The target is a CoxG family protein from Bradyrhizobium.

Target sequence: MDLTGSYTIPAKQSAVWAALNDSNILRECIPGCETLSMLSETEFAATILAKIGPLKARFTGRVELSEIDPNNGYRIQGEGSGGVAGFAKGGARVHLRDAGDSTVLTYEIEAQIGGKLAQLGSRLIVGVVKNMAEKFFTTLVSKVSQSPCCG

Starting binder sequence: QEEEEEEEEELDDEELRNIIKIAFEQFRDYIKNGGDDDDGYEFLESAISYLVRQLKKNPRRVRRIFREILRETKDEDAKEFFEKLLKKA

Structure prediction before any mutation:
């Protein structure tokens, strides 16, 4: 499945970029994130407890960053295993654009969900991906907009 | 109090049927066939918890869907699964 969207973030592009590369901020942005470890500058390991409608599934997986254009974007590629519940594979491309006093973030997500979770139906699966993306980016906007020391 | 779920996610009959089938299949595979995957247990436990709540809230709907599934599968493990859910409700 493919999902795209954009956010206008009231923050400088460099601040948005820094947040997108700060593992502490990322851990807070990922819904259900239990662990997030930087294996290198471009590789992460994570465990996430995801809510899919009324169900819960724990995914453990790896994510790699590529096509890194500092301050401007990168490509994310990864996969995770939920054991018997199934698996998730996918990628995203994130772009940042200077918009004066704000930054426009656009994203393009491609995801494939398999196993028993895929049997739940496309509406639930699409809804989960949309909800996770929305929660991630709204939390990110909150973190960069309020900046802990600026009020 | 402020985290009170005023309503659970509402699923149509087809979605509820899919959850029941997945829960039954996972019950068969992991509880009865010797599965030991703790991550799979969390998925099954969440499904069972939801189904028990649905049995308490709308027992006629859930019983009807179970009967439809039992007629289609002819699987004794599905019958056992349903009876265990009824006992929890």
């Amino acid at each position: 499945m493919d999902l795209t969207g954009s956010y206008t973030i009231p923050a400088k592009q460099s601040a948005v970029w820094a947040a997108l590369n700060d593992s502490n901020i990322l851990r807070e942005c990922i819904p259900g994130c239990e662990t997030l470890s930087m294996l290198s500058e471009t590789e992460f390991a994570a465990t996430i407890l995801a809510k899919i409608g009324p169900l819960k599934a724990r995914f453990t997986g790896r994510v790699e960053l590529s096509e890194i254009d500092p301050n401007n974007g990168y490509r994310i590629q990864g996969e995770g295993s939920g054991g018997v519940a199934g698996f998730a594979k996918g990628g995203a491309r994130v772009h940042l654009r200077d918009a004066g006093d704000s930054t426009v973030l656009t994203y393009e997500i491609e995801a494939q969900i398999g196993g028993k979770l895929a049997q739940l139906g496309s509406r639930l699966i699409v809804g989960v991906v949309k909800n996770m993306a929305e929660k991630f980016f709204t939390t990110l906007v909150s973190k960069v907009s309020q900046s802990p020391c600026c009020g | 109090q402020e985290e009170e779920e005023e309503e659970e996610e509402e699923l149509d009959d087809e979605e509820l049927r899919n959850i029941i089938k997945i829960a039954f299949e996972q019950f068969r595979d992991y509880i009865k066939n010797g599965g030991d995957d703790d991550d799979g247990y969390e998925f099954l436990e969440s499904a069972i918890s939801y189904l028990v709540r649905q049995l308490k809230k709308n027992p006629r709907r859930v019983r009807r869907i179970f009967r439809e599934i039992l007629r289609e599968t002819k699987d004794e493990d599905a019958k056992e699964f349903f009876e265990k859910l009824l006992k929890k409700a």

All structures and outcomes here come from a structural model, so they are plausible predictions that no experiment has checked.

Design 1 adds E4D, D39N and Y41M to the starting binder and is more likely to bind, by the model. In helix 2, D39 makes no lasting contact, whereas the neutral amide of N39 rests against target R58 and G82 and hydrogen-bonds to T60 and the S81 backbone. Binder D37 and G40 also gain backbone partners in target V84 and G82. Positions 4 and 41 stay off the target, so N39 is the likeliest contributor, though it is not tested alone. This design becomes the parent.

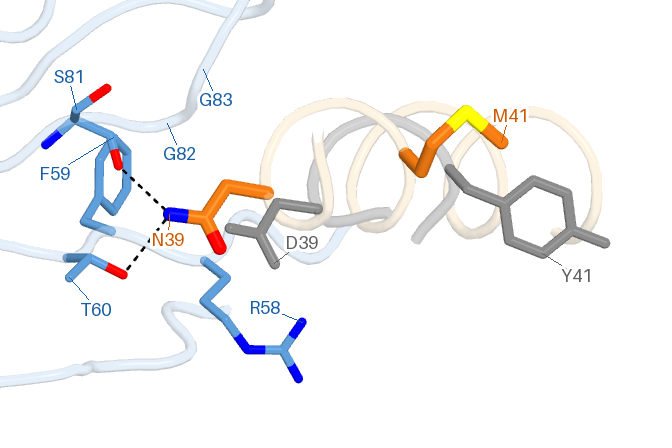
D39N and Y41M near target R58, T60, S81 and G82, with old side chains gray, new ones orange and target residues blue. The close-ups each come from a single predicted structure, whose polar contacts are dashed; the text follows the consensus of the predictions, so the two can differ.

Design 2 carries E15F, I22V and E42D, and the model finds it much less likely to bind than the parent. In helix 1, F15 trades a salt bridge with target R123 for nonpolar contact with P54, L120 and L124. The smaller V22 still reaches target K116 but loses Q119 and L120. D42 keeps its salt bridge to target R58 without lying against it. Shortening two side chains probably loosens the fit, and the parent stays.

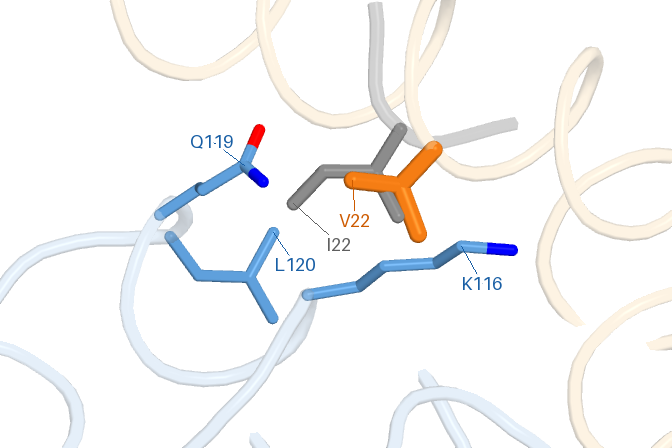
I22V beside target K116, Q119 and L120.

With I19L, I22L and Y50N, design 3 is also far less likely to bind, by the model, and is dropped. L19 adds target P54 and L120 to its L55 contact, and L22 keeps the partners of I22. N50, lacking the aromatic ring, holds target P54 but loses L55. Binder D37 lets go of target G83 and V84, and N39 loses its bond to T60. These losses may outweigh the added leucine contacts.

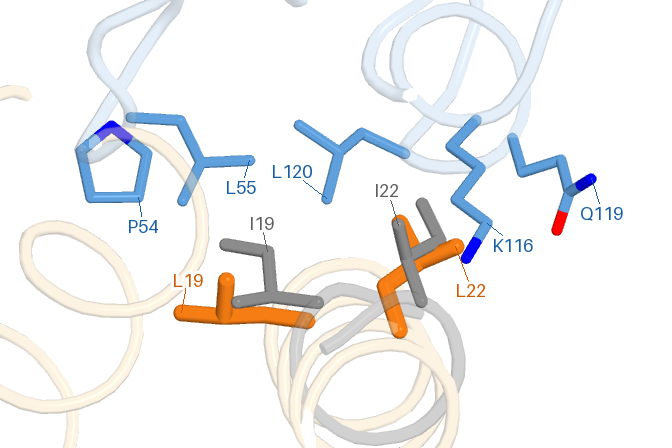
I22L and I19L with target P54, L55, K116, Q119 and L120.

Design 4 combines E9R, I19P and E25A. Its predicted chance of binding falls sharply, and the model cannot place it reliably on the target. In the parent, E9 and E25 only graze the target, while I19 sits against target L55. Proline lacks the backbone NH that a helix needs, so a disrupted helix 1 is a reasonable suspicion. The parent is kept.

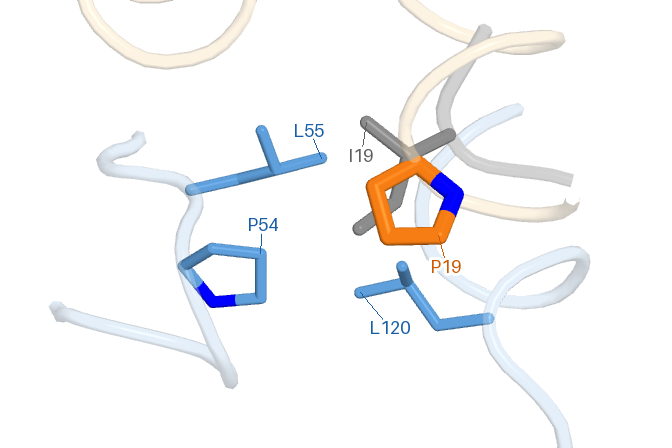
I19P shown with target P54, L55 and L120.

I22L, F43Y and Y50L make design 5 less likely to bind, by the model. L22 exchanges target Q119 for L117, and L50 loses target L55. The parent's F43 lies among target L55, A85, L117 and L120, a nonpolar patch that may suit a hydroxyl poorly. Y43 loses A85, although its backbone bonds to that of target K56. New salt bridges from binder D4 and E7 to target K51 do not rescue the design, which is set aside.

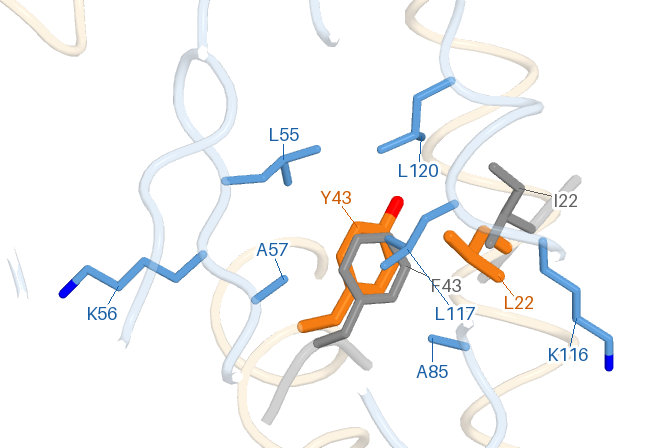
F43Y and I22L among target L55, K56, A85, K116, L117 and L120.

Design 6, with E15Q, E25S and D29E, comes out much less likely to bind in the model. Q15 replaces the salt bridge to target R123 with a hydrogen bond to the L120 backbone. S25 hydrogen-bonds to target K116, but E29, despite keeping its charge, loses the salt bridge that D29 makes there. Binder D37 also releases target G83 and V84. Helix 1 seems to benefit from well-placed acids facing these basic residues. The parent is unchanged.

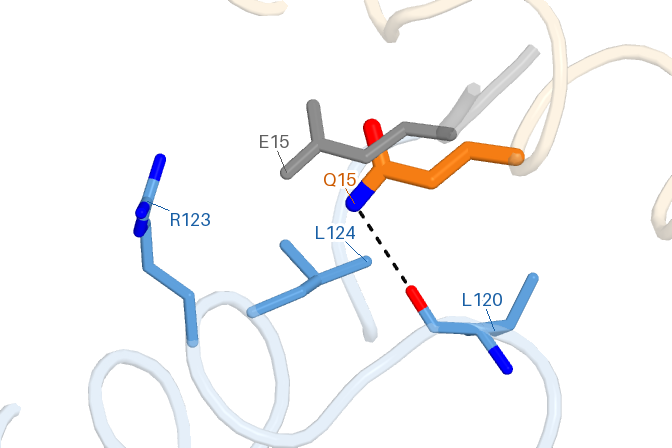
E15Q near target L120, R123 and L124.

The model rates design 7, carrying E9M, L11F and N39Q, as less likely to bind. In the binder's opening loop, M9 and F11 both reach target P54 and L124. Q39 keeps target S81 and G82 but loses R58 and the hydrogen bond to T60, and binder G40 loses its backbone bond to G82. The longer amide may fit this edge of the target poorly. None of these mutations is kept.

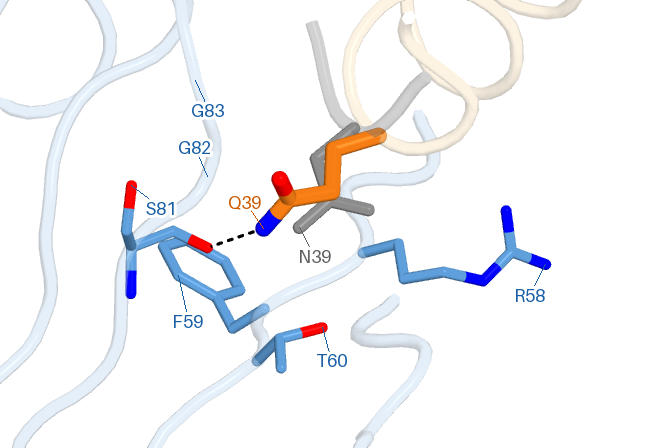
N39Q beside target R58, T60, S81 and G82.

Design 8 introduces I19N, I22L and D37L and is far less likely to bind, by the model, which finds no dependable placement for it. N19 puts an amide where isoleucine meets target L55, and L22 reshapes the side chain facing K116, Q119 and L120. L37 removes the carboxylate from a loop residue that hydrogen-bonds to the target's V84 backbone. The cause cannot be singled out, and the parent stands.

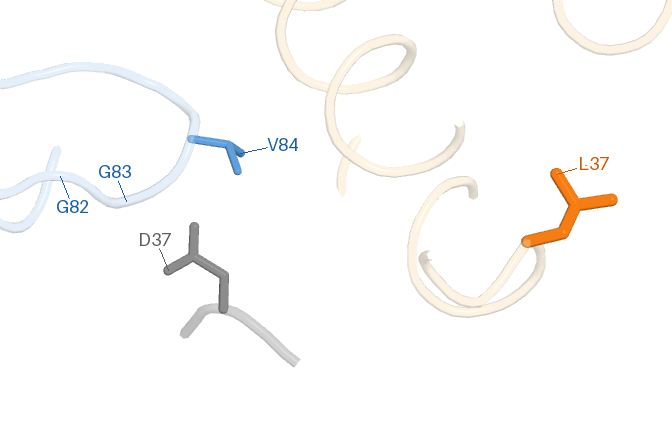
D37L near target G82, G83 and V84, with the variant laid onto the parent's pose.

For design 9, the mutations E9L, Q26L and N39D leave the predicted likelihood of binding about the same. L9 settles against target G53, which E9 only brushes. In helix 1, L26 extends the A85 contact of Q26 to target V84 and K116. D39 stays against target R58 and G82 but loses the hydrogen bonds to T60 and S81. Better nonpolar contact may offset the lost bonds. Design 1 remains the parent.

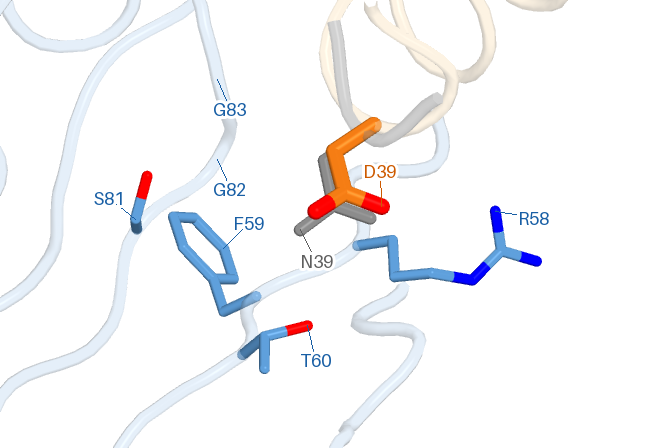
N39D with target R58, T60, S81 and G82.

Design 10 has E9K, I22Y and Y50L, and by the model it is much less likely to bind. K9 stays off the target, and L50 again loses target L55. Y22 keeps target K116 and hydrogen-bonds to the A85 backbone, but leaves Q119 and L120. Binder N18 loses its contact with the Q119 side of the site, and N39 its bond to target T60. The tyrosine's new bond appears a poor exchange, and the design is discarded.

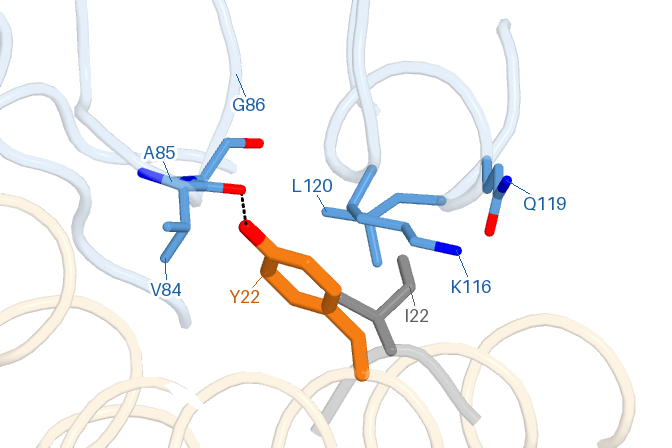
I22Y among target A85, K116, Q119 and L120.

E15F, I19V and F43Y together give design 11, which the model judges less likely to bind. F15 again gives up the salt bridge with target R123 to lie against P54, L120 and L124. V19 preserves the contact with target L55. Y43 retains target L55 and L117 but loses A85 and L120, suggesting once more that phenylalanine fits this patch better. The parent carries on.

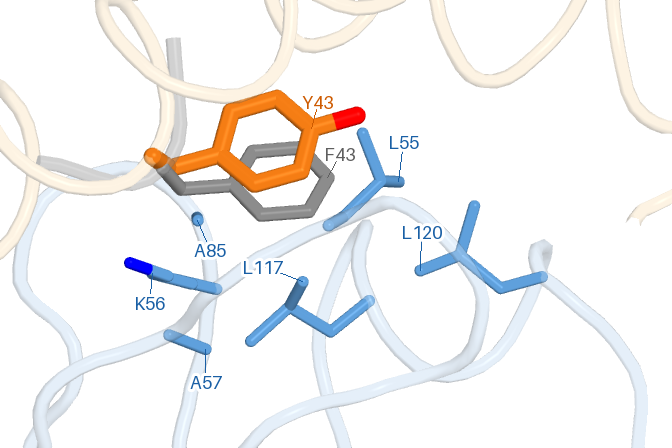
F43Y with target L55, A85, L117 and L120.

Design 12 brings in L11R, E42L and Y50L. Binding becomes far less likely, by the model, and its position on the target is too uncertain to read. R11 puts a charge where leucine meets target P54, L42 cannot form the salt bridge with target R58, and L50 removes the ring that covers P54 and L55. Any of these could contribute, and the parent is retained.

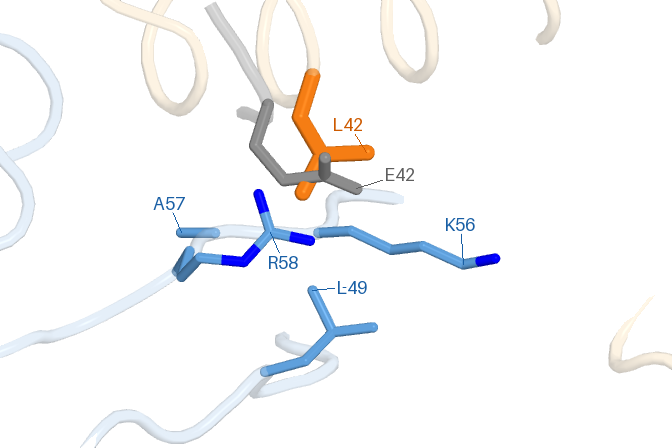
E42L shown with target L49, K56, A57 and R58.

With E15N, I22F and E25L, design 13 is predicted to be less likely to bind. F22 keeps the isoleucine's partners and adds target L55, A85 and L117, while L25 rests against K116 and Q119. However, N15 loses the salt bridge to target R123, which binder D12 takes up. Binder F43 loses target L120, and N18 swaps its backbone partner from Q119 to L120. The larger ring may displace its neighbors, though the contacts give no clear explanation. The parent stays.

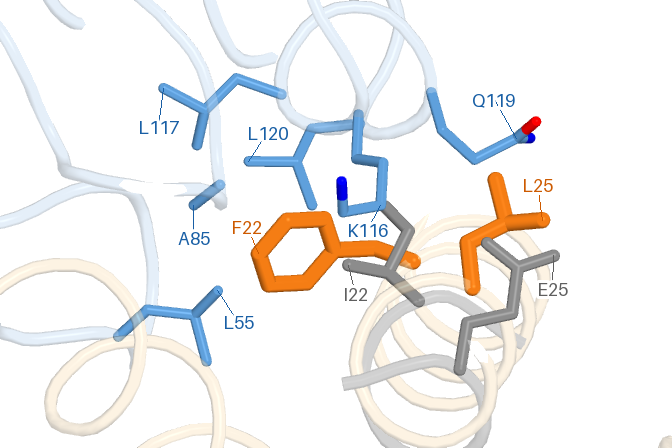
I22F and E25L near target L55, A85, K116, L117, Q119 and L120.

Design 14 carries E5Q, N18L and A47R and is much less likely to bind, by the model, with no trustworthy complex emerging. E5 lies off the target in the parent. L18 cannot make the side-chain hydrogen bond that N18 offers the target's Q119 backbone, and R47 puts a long, charged side chain where alanine skims target L55. Either change could spoil the fit, so the evidence is ambiguous. The design is dropped.

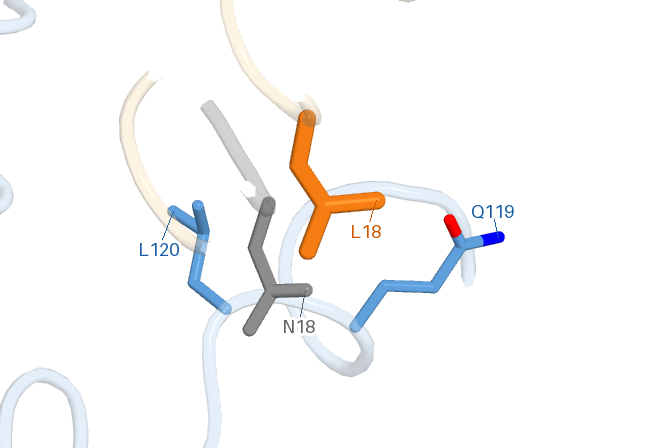
N18L beside target Q119 and L120.

Design 15 combines I19T, Q26L and E42L, and the model finds it more likely to bind. T19, branched like isoleucine, keeps the contact with target L55. L26 again spans target V84, A85 and K116. L42 gives up the salt bridge but lies along the target's strands at L49, K56, A57 and R58, where the carbon stems of lysine and arginine can suit a leucine. Binder F43 also gains target A57. Broader nonpolar contact probably explains the gain, and L42 alone is unlikely to account for the result of design 12. All three mutations pass into the new parent.

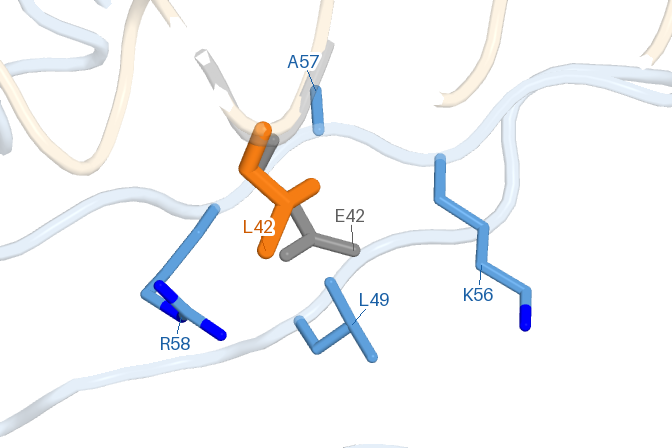
E42L with target L49, K56, A57 and R58.

Adding E6G, D38P and L51F in design 16 leaves the binder about as likely to bind, by the model. Positions 6 and 51 stay clear of the target, and P38 only skims target R58, as D38 does. Proline is often tolerated at the start of a helix, which may apply here in helix 2. Design 15 remains the parent.

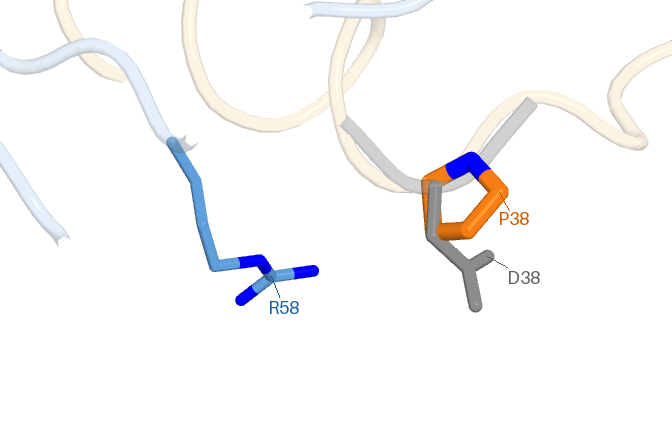
D38P near target R58.

Design 17, with I22Y, E25Q and D37S, is far less likely to bind in the model. Y22 hydrogen-bonds to the target's V84 backbone but again abandons Q119 and L120. Q25 reduces the parent's salt bridge with target K116 to a hydrogen bond, and S37 loses target G83 and V84. Binder L26 also loses target A85 and K116, and N39 its bond to T60. Both helices seem less well seated, and the parent is kept.

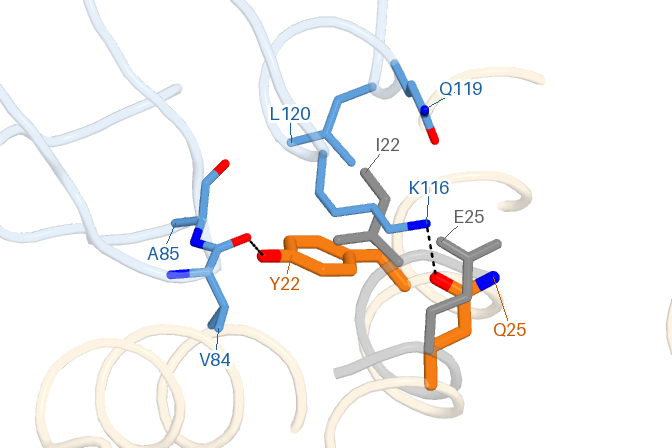
I22Y and E25Q among target V84, A85, K116, Q119 and L120.

Design 15 is the best overall, carrying E4D, I19T, Q26L, D39N, Y41M and E42L. The model places it confidently and finds it far more likely to bind than the starting binder.

Final binder sequence: QEEDEEEEEELDDEELRNTIKIAFELFRDYIKNGGDDDNGMLFLESAISYLVRQLKKNPRRVRRIFREILRETKDEDAKEFFEKLLKKA

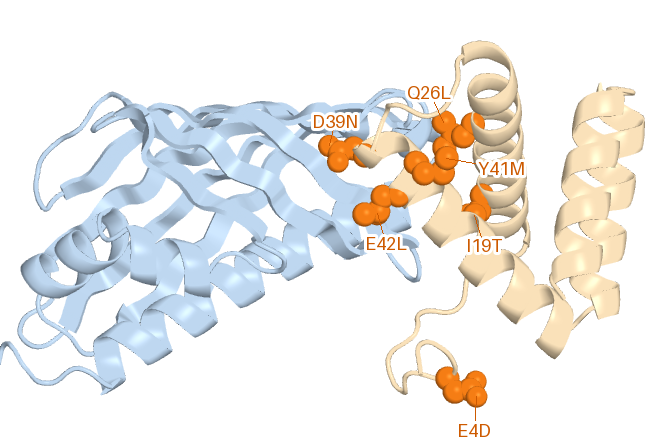
The final complex, with the target pale blue, the binder pale orange and side chains that differ from the start as orange spheres.

The predictions favor a nonpolar center, although mutations always come in groups and each position's role is inferred. Binder F43 covers target L55, A57, A85, L117 and L120, and I22 meets K116, Q119 and L120. Leucines at 26 and 42 extend this surface toward target V84 and L49. Binder L11 and Y50 cover target P54, and a compact, branched residue at 19 meets L55.

Around that center, the model favors acids at binder 15 for target R123 and at 25 and 29 for K116. It also favors short hydrogen-bonding side chains: N18 for the target's Q119 backbone, D37 for the V84 backbone, and N39 for T60 and S81. Binder G40 and S46 add bonds to the backbones of target G82 and K56.

The predictions argue against replacing I22, adding a hydroxyl to F43, removing the ring at 50, putting proline inside helix 1, or giving up E15 or D37. Extra contacts at one position often come with losses elsewhere, so the model's preference is for nonpolar additions that leave the surrounding hydrogen bonds in place.